Redesigning a nanobody against the competence protein ComFB

Target, competence protein ComFB from Paenibacillus ferrarius (possibly a single domain of it): MVELLENLEEVLIGDEGVLISLRMGDGLNKGKVEEACTILDKLAIMWSETDSIPKKAVDLFINIYPVLMTSQEHYSEHEAREIMDAADQLMIKVINCVNP
Starting binder, a nanobody of 120 residues: QVQLQESGGGLVQAGGSLRLSCAASGRIDSKYVMAWFRQTPGKEREFVAAISWSKGRTLYADSVKGRLTISRGNAKNTVSLQMNVLKPDDTAVYYCAATHVDEDDDYIYWGQGTQVTVSS

Modelled complex:
């Protein structure tokens, strides 16, 4: 799980990561959104048998929605819609990781 | 050590159903995740479905959602894969796999596999 969480961090805030690309004006990296969703699905099933998740996971999770929400205002109407769809998709996956 | 044994494979007509079972021997506790993978010759193993042992949470590959169902089996220490509306593309060797949630993201225990053949 440490490696899986490190991969999630890279996909979200590494080079060309979802959150970084939006901040840099490079748009929504849809490939990395799909990768993040896959990693989150794996984490959700593994964490379903534990009572806790790492603080790094919490730090990543609490920043996803705010960054996407603030970023979409700087893009075209079409791009903003895609960004908000990705935010909804990612947050469903995050919720599955933290559900008791 | 955990040992896994698949059963229930065979030949079935397209549109038919088949139920695979995986029996685990050795120590299985609440921190295990059980899964099914499948493999066709010349390709890498493909994830099919997983279930967490204690909580019963499931995850499915997109290619099988709505047709295949993973569950805890009726017998002690078993998992089942119910396979409905089978297609020729489902033809593969199906492997049972397991990991402990404290391991890195790889499945480390594997069965020998059971052949599923779907004829048109």
């Amino acid at each position: 799980m440490v490696e899986l969480l490190e991969n999630l961090e890279e996909v979200l805030i590494g080079d060309e990561g979802v959150l970084i690309s939006l901040r840099m004006g490079d748009g929504l990296n849809k490939g990395k959104v799909e990768e993040a969703c896959t990693i989150l699905d794996k984490l959700a099933i593994m964490w379903s048998e534990t009572d806790s998740i790492p603080k790094k996971a919490v730090d990543l999770f609490i920043n996803i929605y705010p960054v996407l929400m603030t970023s979409q205002e700087h893009y075209s109407e079409h791009e903003a819609r895609e960004i908000m769809d990705a935010a909804d998709q990612l947050m469903i996956k995050v919720i599955n990781c933290v559900n008791p | 050590q955990v040992q896994l044994q698949e059963s229930g494979g065979g030949l079935v007509q397209a549109g038919g159903s088949l139920r695979l079972s995986c029996a685990a021997s050795g120590r299985i506790d609440s921190k295990y995740v059980m899964a099914w993978f499948r493999q066709t010759p010349g390709k890498e193993r493909e994830f099919v479905a997983a279930i967490s042992w204690s909580k019963g949470r499931t995850l499915y590959a997109d290619s099988v959602k709505g047709r295949l169902t993973i569950s805890r089996g009726n017998a002690k220490n078993t998992v089942s894969l119910q396979m409905n509306v089978l297609k020729p593309d489902d033809t593969a060797v199906y492997y049972c796999a397991a990991t402990h949630v404290d391991e890195d993201d790889d499945y480390i225990y594997w069965g020998q596999g059971t052949q599923v053949t779907v004829s048109s």

Binder residues are numbered sequentially along the chain shown, not by an antibody scheme. No binding measurement stands behind these notes; the structures and the effects of every mutation are computed.

The target surface considered here was built mostly from helices, with loops at its edges. Its helical part included Val2, Glu3, Asp41, Lys42, Ala44, Ile45, Met46, Ser48, Gln89, Lys93 and Asn96; the loops supplied Met1, Glu49, Thr50, Asp51, Asn99 and Pro100. It therefore offered a greasy patch around Ile45 and Met46, acidic groups at Asp41, Glu49 and Asp51, and a few basic ones. For the starting binder, the model did not settle on a dependable placement, so its contacts could not be read. It served as the first reference, and a candidate replaced the reference only if it was predicted to bind better.

The first candidate carried Val33Pro in CDR1 with Asp104Gly and Asp105Thr in CDR3. It was predicted to impair binding, and the reference stayed as it was. Two acidic side chains had been removed and a rigid proline introduced, but neither binder had a dependable placement, so the contacts could not explain the result or divide the blame.

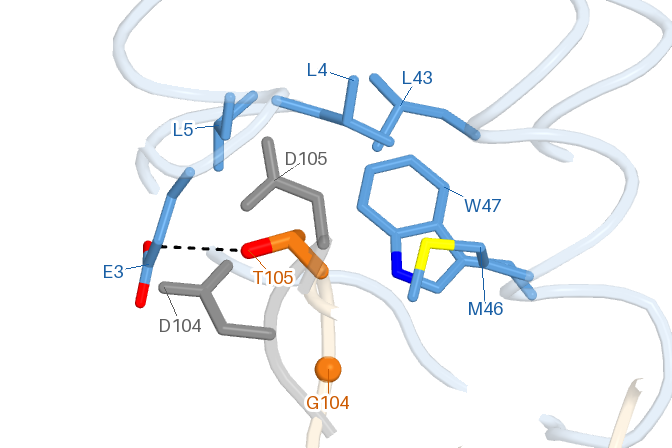
Asp104Gly and Asp105Thr in close-up, with the old binder laid onto the new pose: old side chains gray, new ones orange, and target residues, among them Glu3, Met46 and Trp47, blue. Dashes in these pictures mark polar contacts in a single prediction; some don't hold up in repeat predictions, and the text doesn't count them.

The next candidate had a single mutation, Leu59Tyr, at the end of CDR2. It scored below the reference, which was kept. Tyrosine is bulkier than leucine and carries a polar hydroxyl, and either property may have suited the site poorly. With no reliable contacts on either side of the change, that remained a guess, though the effect itself belonged to this mutation alone.

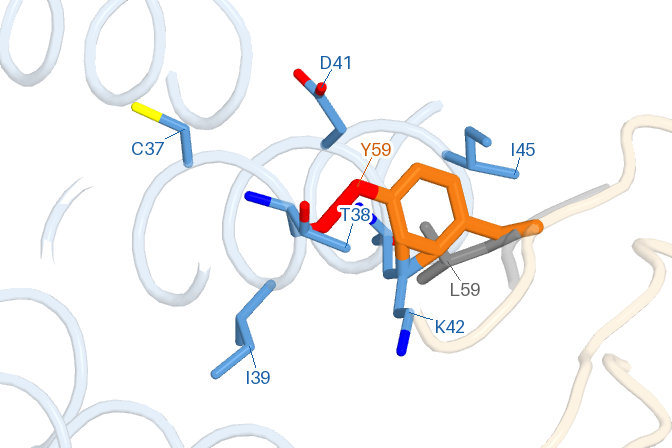
Close-up of Leu59Tyr, the old binder laid onto the new pose, with target residues including Asp41, Lys42 and Ile45.

Ser54Gly in CDR2 and Tyr107Trp in CDR3 were then tried together. Predicted affinity decreased, and the reference did not change. The first mutation removed a small polar side chain, while the second enlarged an aromatic one. No trustworthy contacts were available to show which of them mattered.

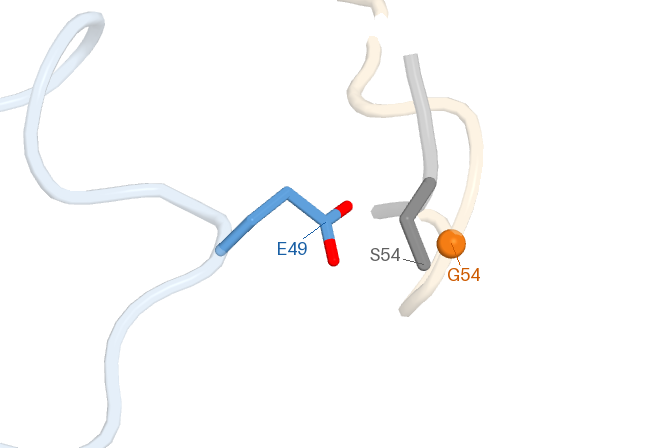
Close-up of Ser54Gly, with Glu49 of the target.

Lys55Arg and Leu59Met, both in CDR2, made up the following candidate. It was predicted to bind less well than the reference, which again stood. Arginine kept the positive charge of lysine, and methionine kept the greasy character of leucine, so both changes were conservative. The model gave no contacts that could account for the loss.

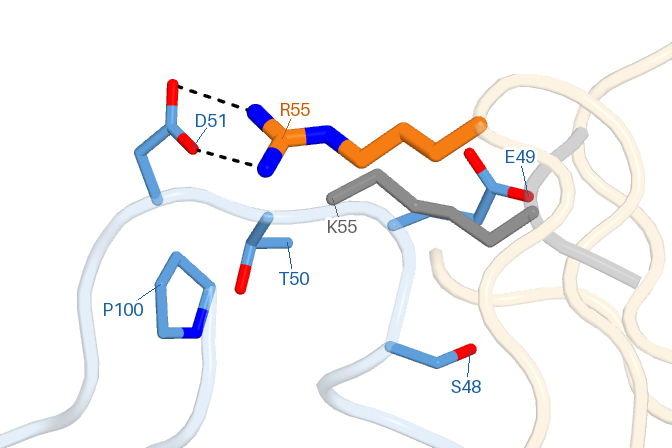
Close-up of Lys55Arg, with target residues Ser48, Glu49, Thr50, Asp51 and Pro100.

Another candidate combined Ser52Arg and Trp53Tyr in CDR2 with Asp105Ser in CDR3. It scored below the reference and was set aside. The set added a positive charge, removed a negative one and exchanged one aromatic ring for another. Once more the placement was too uncertain to tie the outcome to any of the three.

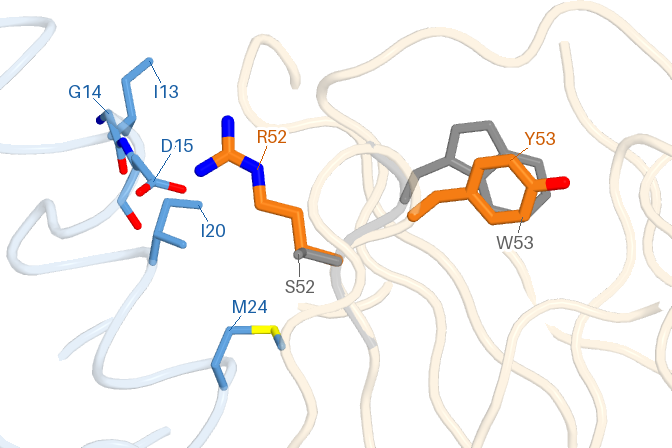
Close-up of Ser52Arg and Trp53Tyr, the old binder laid onto the new pose, with target residues including Asp15, Ile20 and Met24.

Ile51Leu, a lone mutation in the middle of CDR2, was predicted to improve binding, and the candidate became the new reference. The model now placed the binder with some confidence, and Leu51 made a slight contact with the target's Ile45. Leucine and isoleucine are equally greasy and differ only in shape, so shape was the likeliest reason. So light a contact hardly explained the whole gain.

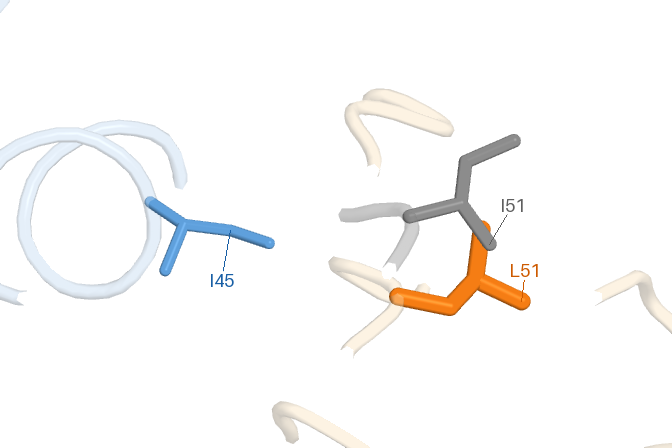
Close-up of Ile51Leu, with Ile45 of the target.

The next candidate reversed that change with Leu51Ile and added Lys55Arg and Arg57Lys, all in CDR2. Predicted affinity decreased, and the Leu51 binder remained the reference. There, Lys55 had lain against the target's Ser48 and used its backbone to hydrogen-bond Glu49, while Arg57 had also touched Ser48 and its side chain had bonded to the backbone of Pro100. None of these contacts could be read reliably in the candidate. Restoring isoleucine may have contributed, in keeping with the preceding result, but the three mutations were not separated.

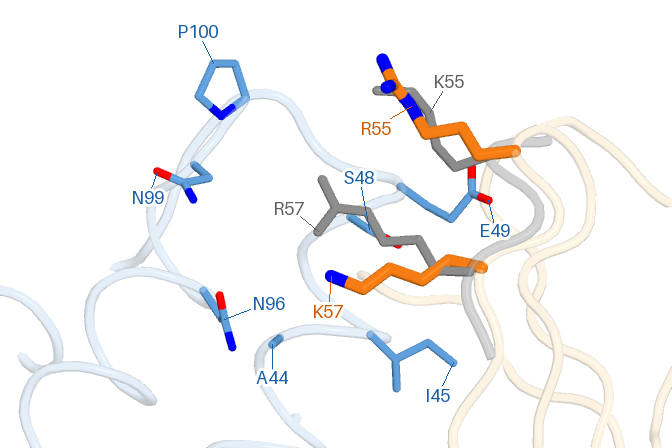
Close-up of Arg57Lys and Lys55Arg, the variant laid onto the earlier design's pose, with target residues including Ser48, Glu49, Asn96 and Pro100.

Arg57Lys returned in the next candidate, this time with Thr99Val at the start of CDR3. The pair scored above the reference and was carried forward. Lys57 still lay against Ser48 but gave up the hydrogen bond to Pro100, and elsewhere Ser52 lost its hydrogen bond to Glu49. Residue 99 rested on the target's Met46 both before and after. Valine, being less polar than threonine, probably suited that greasy neighbor better, though the pair was tested only as a unit.

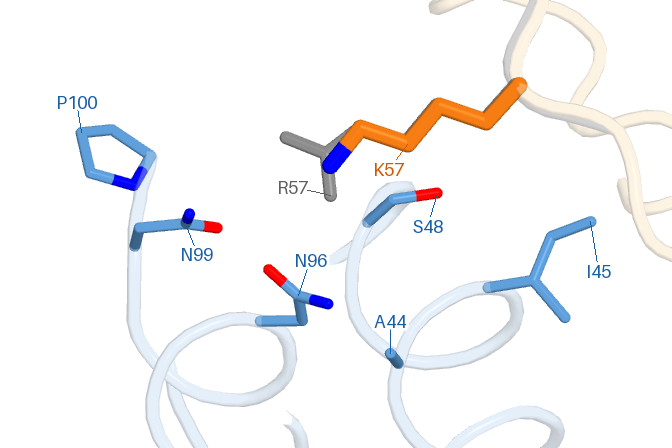
Close-up of Arg57Lys, with target residues including Ser48, Asn96, Asn99 and Pro100.

Three CDR2 mutations followed: Ala50Gly, Lys55Arg and Leu59Val. Together they were predicted to improve binding, and this candidate became the reference. Residue 50 kept its slight contact with Ile45. Arg55 kept its backbone hydrogen bond to Glu49 and gained salt bridges with Glu49 and Asp51, plus a side-chain hydrogen bond to the backbone of Thr50. Val59 held on to Asp41 and Ile45, exchanging Lys42 for Ala44. Nearby, Lys57 gained a side-chain hydrogen bond to the backbone of Asn96, while Ser54 lost its bond to Glu49. Positive charge facing two acids was a plausible source of the gain, but the credit belonged to the trio.

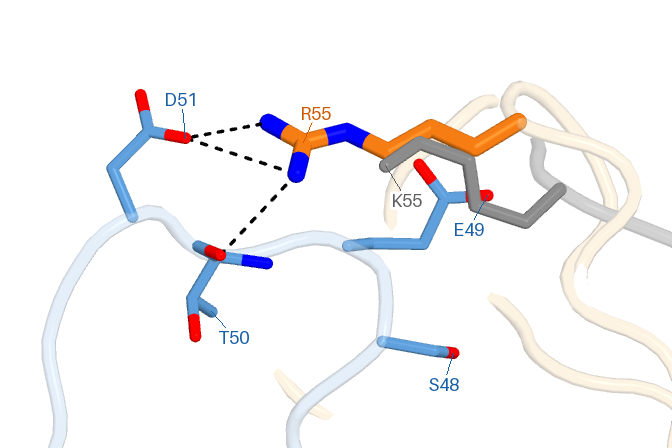
Close-up of Lys55Arg, with target residues Ser48, Glu49, Thr50 and Asp51.

Val59Trp in CDR2 was paired with Asp104Tyr in CDR3. The candidate scored far below the reference, which stayed in place. Val59 had sat against Asp41, Ala44 and Ile45, and Asp104 had only grazed Met1; the model no longer placed either residue dependably. Tryptophan is much larger than valine and may not have fitted against the helix, although the tyrosine could have shared in the damage.

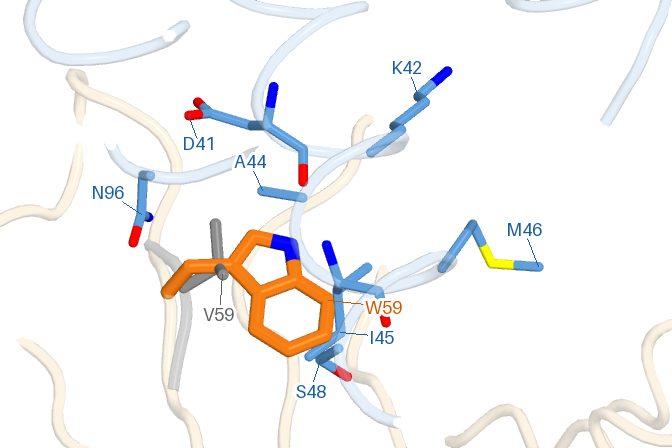
Close-up of Val59Trp, the variant laid onto the earlier design's pose, with target residues including Asp41, Ala44 and Ile45.

A further candidate carried Ser30Phe and Val33Ile in CDR1 and Trp53Asp in CDR2. It was predicted to impair binding, so the reference was retained. Phe30 lost a faint contact with Glu49, whereas Ile33 kept Ile45 and added Met46 and Glu49. Asp53 preserved the backbone hydrogen bond to Glu49, but Arg55 lost both its backbone hydrogen bond and its salt bridge with that residue. A new acid close to an acidic target residue may have been unfavorable, though the mutations came as a set.

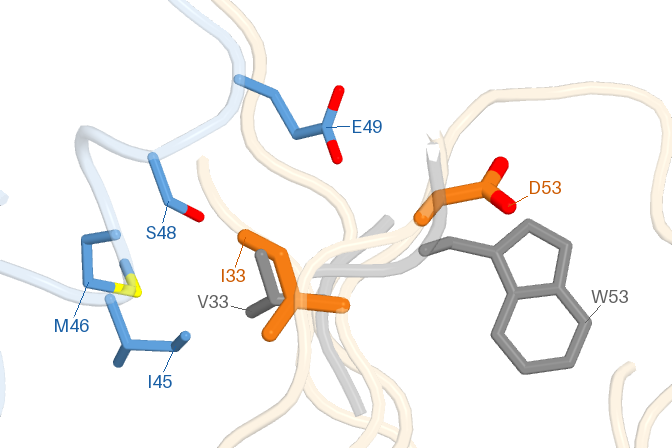
Close-up of Val33Ile and Trp53Asp, with target residues Ile45, Met46, Ser48 and Glu49.

Val59Ile was next combined with two CDR3 mutations, Val101Arg and Asp106Glu. Predicted affinity decreased sharply, and the reference held. Ile59 kept all the contacts of Val59 and added Asn96, so position 59 showed no obvious fault. Arg101 merely brushed Met46, where Val101 had rested firmly, and Glu106 lost the contact and side-chain hydrogen bond that Asp106 had made with Met1. A charged residue replacing a greasy one beside Met46 may have been costly, but the separate effects were not resolved.

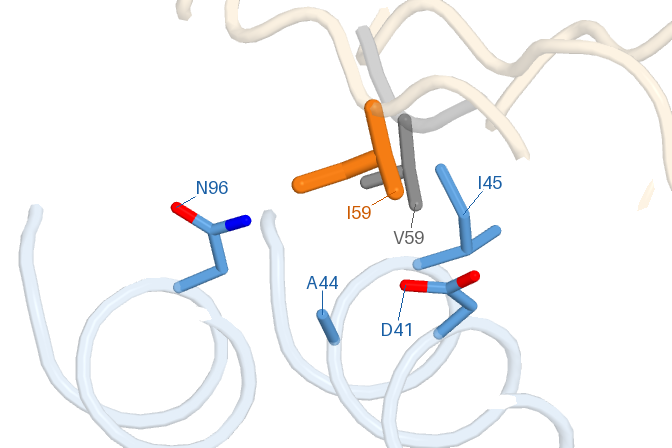
Close-up of Val59Ile, with target residues Asp41, Ala44, Ile45 and Asn96.

Ser52Lys, Thr58Asn and Val59Arg, all in CDR2, formed another candidate. It was predicted to bind much more weakly than the reference, which did not change. Ser52 had touched and hydrogen-bonded Glu49, Thr58 had made no lasting contact, and Val59 had covered its patch around Ile45; a dependable placement was now missing. Arginine probably suited that partly greasy patch less well than valine, even with Asp41 nearby. The other two mutations prevented a firm conclusion.

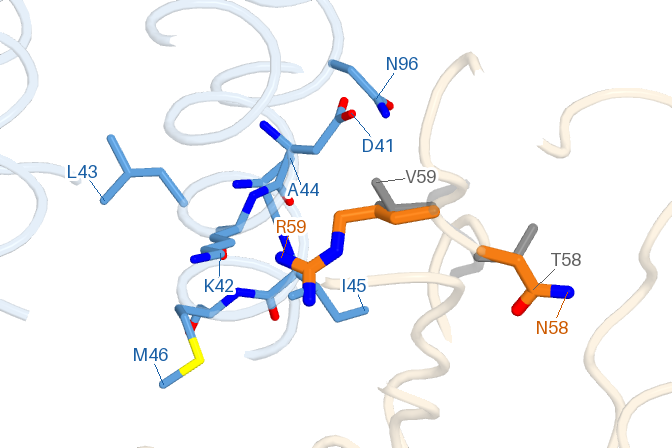
Close-up of Val59Arg and Thr58Asn, the variant laid onto the earlier design's pose, with target residues including Asp41, Ala44, Ile45 and Asn96.

Met34Phe in CDR1 was tried with Leu51Ile in CDR2. The candidate scored below the reference and was not carried forward. Residue 34 made no lasting contact in either form, and residue 51 still lightly touched Ile45. Asp105 even gained a side-chain hydrogen bond to the backbone of Met1. The listed contacts therefore did not explain the loss.

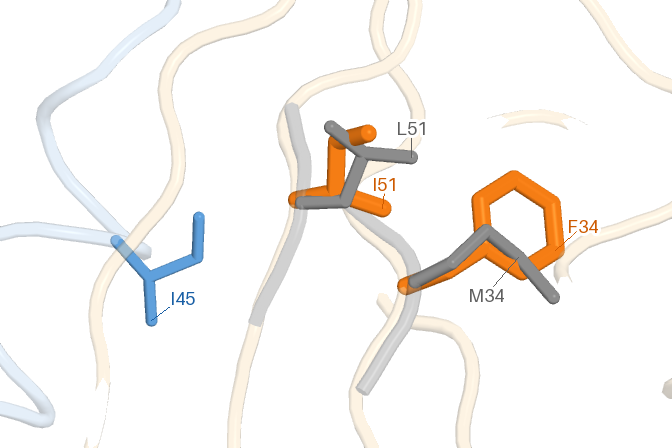
Close-up of Leu51Ile and Met34Phe, with Ile45 of the target.

Gly50Phe and Val59Tyr in CDR2 were joined by Val101Leu in CDR3. Binding was predicted to be far weaker than with the reference, which remained. Gly50 had made slight contact with Ile45, Val59 had covered Asp41, Ala44 and Ile45, and Val101 had rested on Met46. None of these contacts could be read with confidence afterward. Two large aromatic rings in place of small residues probably crowded the interface, but their shares could not be told apart.

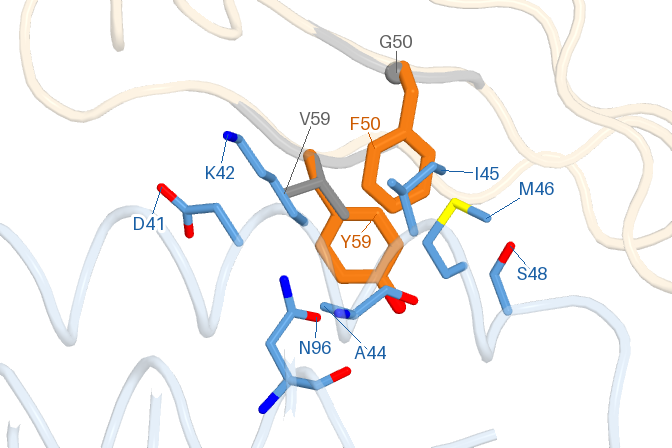
Close-up of Val59Tyr and Gly50Phe, the variant laid onto the earlier design's pose, with target residues including Asp41, Ala44 and Ile45.

Val33Trp in CDR1 accompanied Arg55Leu in CDR2. The prediction was a large loss of affinity, and the reference was kept. Val33 had rested on Ile45, while Arg55 had reached Glu49, Thr50 and Asp51 through contact, hydrogen bonds and salt bridges. Leucine cannot form a salt bridge with an acid, which may account for part of the loss. The much larger tryptophan at position 33 was an equally open possibility.

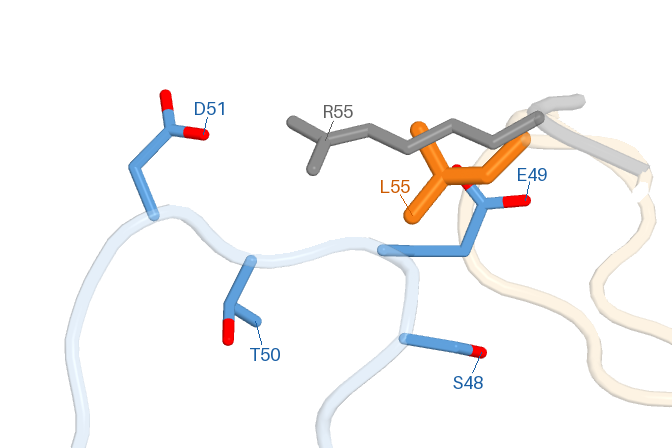
Close-up of Arg55Leu, the variant laid onto the earlier design's pose, with target residues Ser48, Glu49, Thr50 and Asp51.

Tyr32Phe in CDR1, Ser54Gly in CDR2 and Ile108Ala in CDR3 were tested together. The candidate was predicted to improve binding and became the reference. Phe32 lost a faint contact with Glu49, Gly54 kept the backbone hydrogen bond to the same residue, and position 108 touched nothing lastingly in either form. The gains lay elsewhere: the side chain of Lys31 bonded to the backbone of Glu49, Asp105 formed a backbone-to-backbone hydrogen bond with Met1, and Tyr107 settled on Met46. Against these, Trp53 lost its backbone hydrogen bond to Glu49 and Arg55 its salt bridge there. The contacts did not show which mutation brought the improvement.

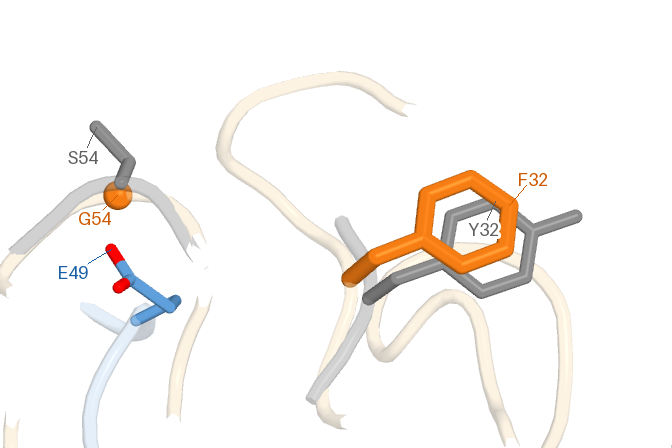
Close-up of Ser54Gly and Tyr32Phe, with Glu49 of the target.

This was the best design overall, predicted to bind far better than the starting binder, with moderate confidence in its modelled interface.

Final binder: QVQLQESGGGLVQAGGSLRLSCAASGRIDSKFVMAWFRQTPGKEREFVAGLSWGRGKTVYADSVKGRLTISRGNAKNTVSLQMNVLKPDDTAVYYCAAVHVDEDDDYAYWGQGTQVTVSS

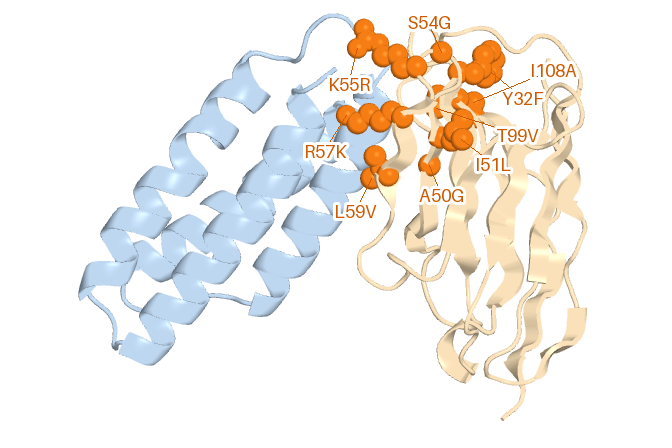
The whole final complex, target pale blue and binder pale orange, with side chains that differ from the starting binder shown as orange spheres.

What, then, does this target want from a binder? The predictions favor compact, greasy side chains over Ile45 and Met46. Leucine at position 51 had the clearest support: it helped when introduced alone, and both candidates that restored isoleucine scored lower, though in company. Valine served at 33, 59 and 99. At 59, tyrosine alone was unfavorable in the starting binder, and every later replacement of valine, whether tryptophan, tyrosine, arginine or isoleucine, came in a candidate that fared far worse. Isoleucine kept its contacts, however, so its own effect is unknown.

Around Glu49 the predictions favor small residues at 52 and 54 and a positive side chain at 55. Arginine at 55 succeeded in one combination after failing in two earlier ones, so its value appears to depend on context. Lysine at 57 followed a similar course; in the final model its side chain bonded to Asn99 and the backbone of Asn96. Asp105 held the end of the target at Met1 and Val2, Tyr107 covered Met46, and the framework contributed Phe47 against Ile45 and Asp62 paired with Lys93.

The predictions advise against large aromatic residues at 50 and 59, a greasy residue at 55, an acid at 53, and added positive charge at 52, 59 or 101. Apart from tyrosine at 59, each of these was tried only alongside other mutations, so they are best treated as cautions to test one at a time.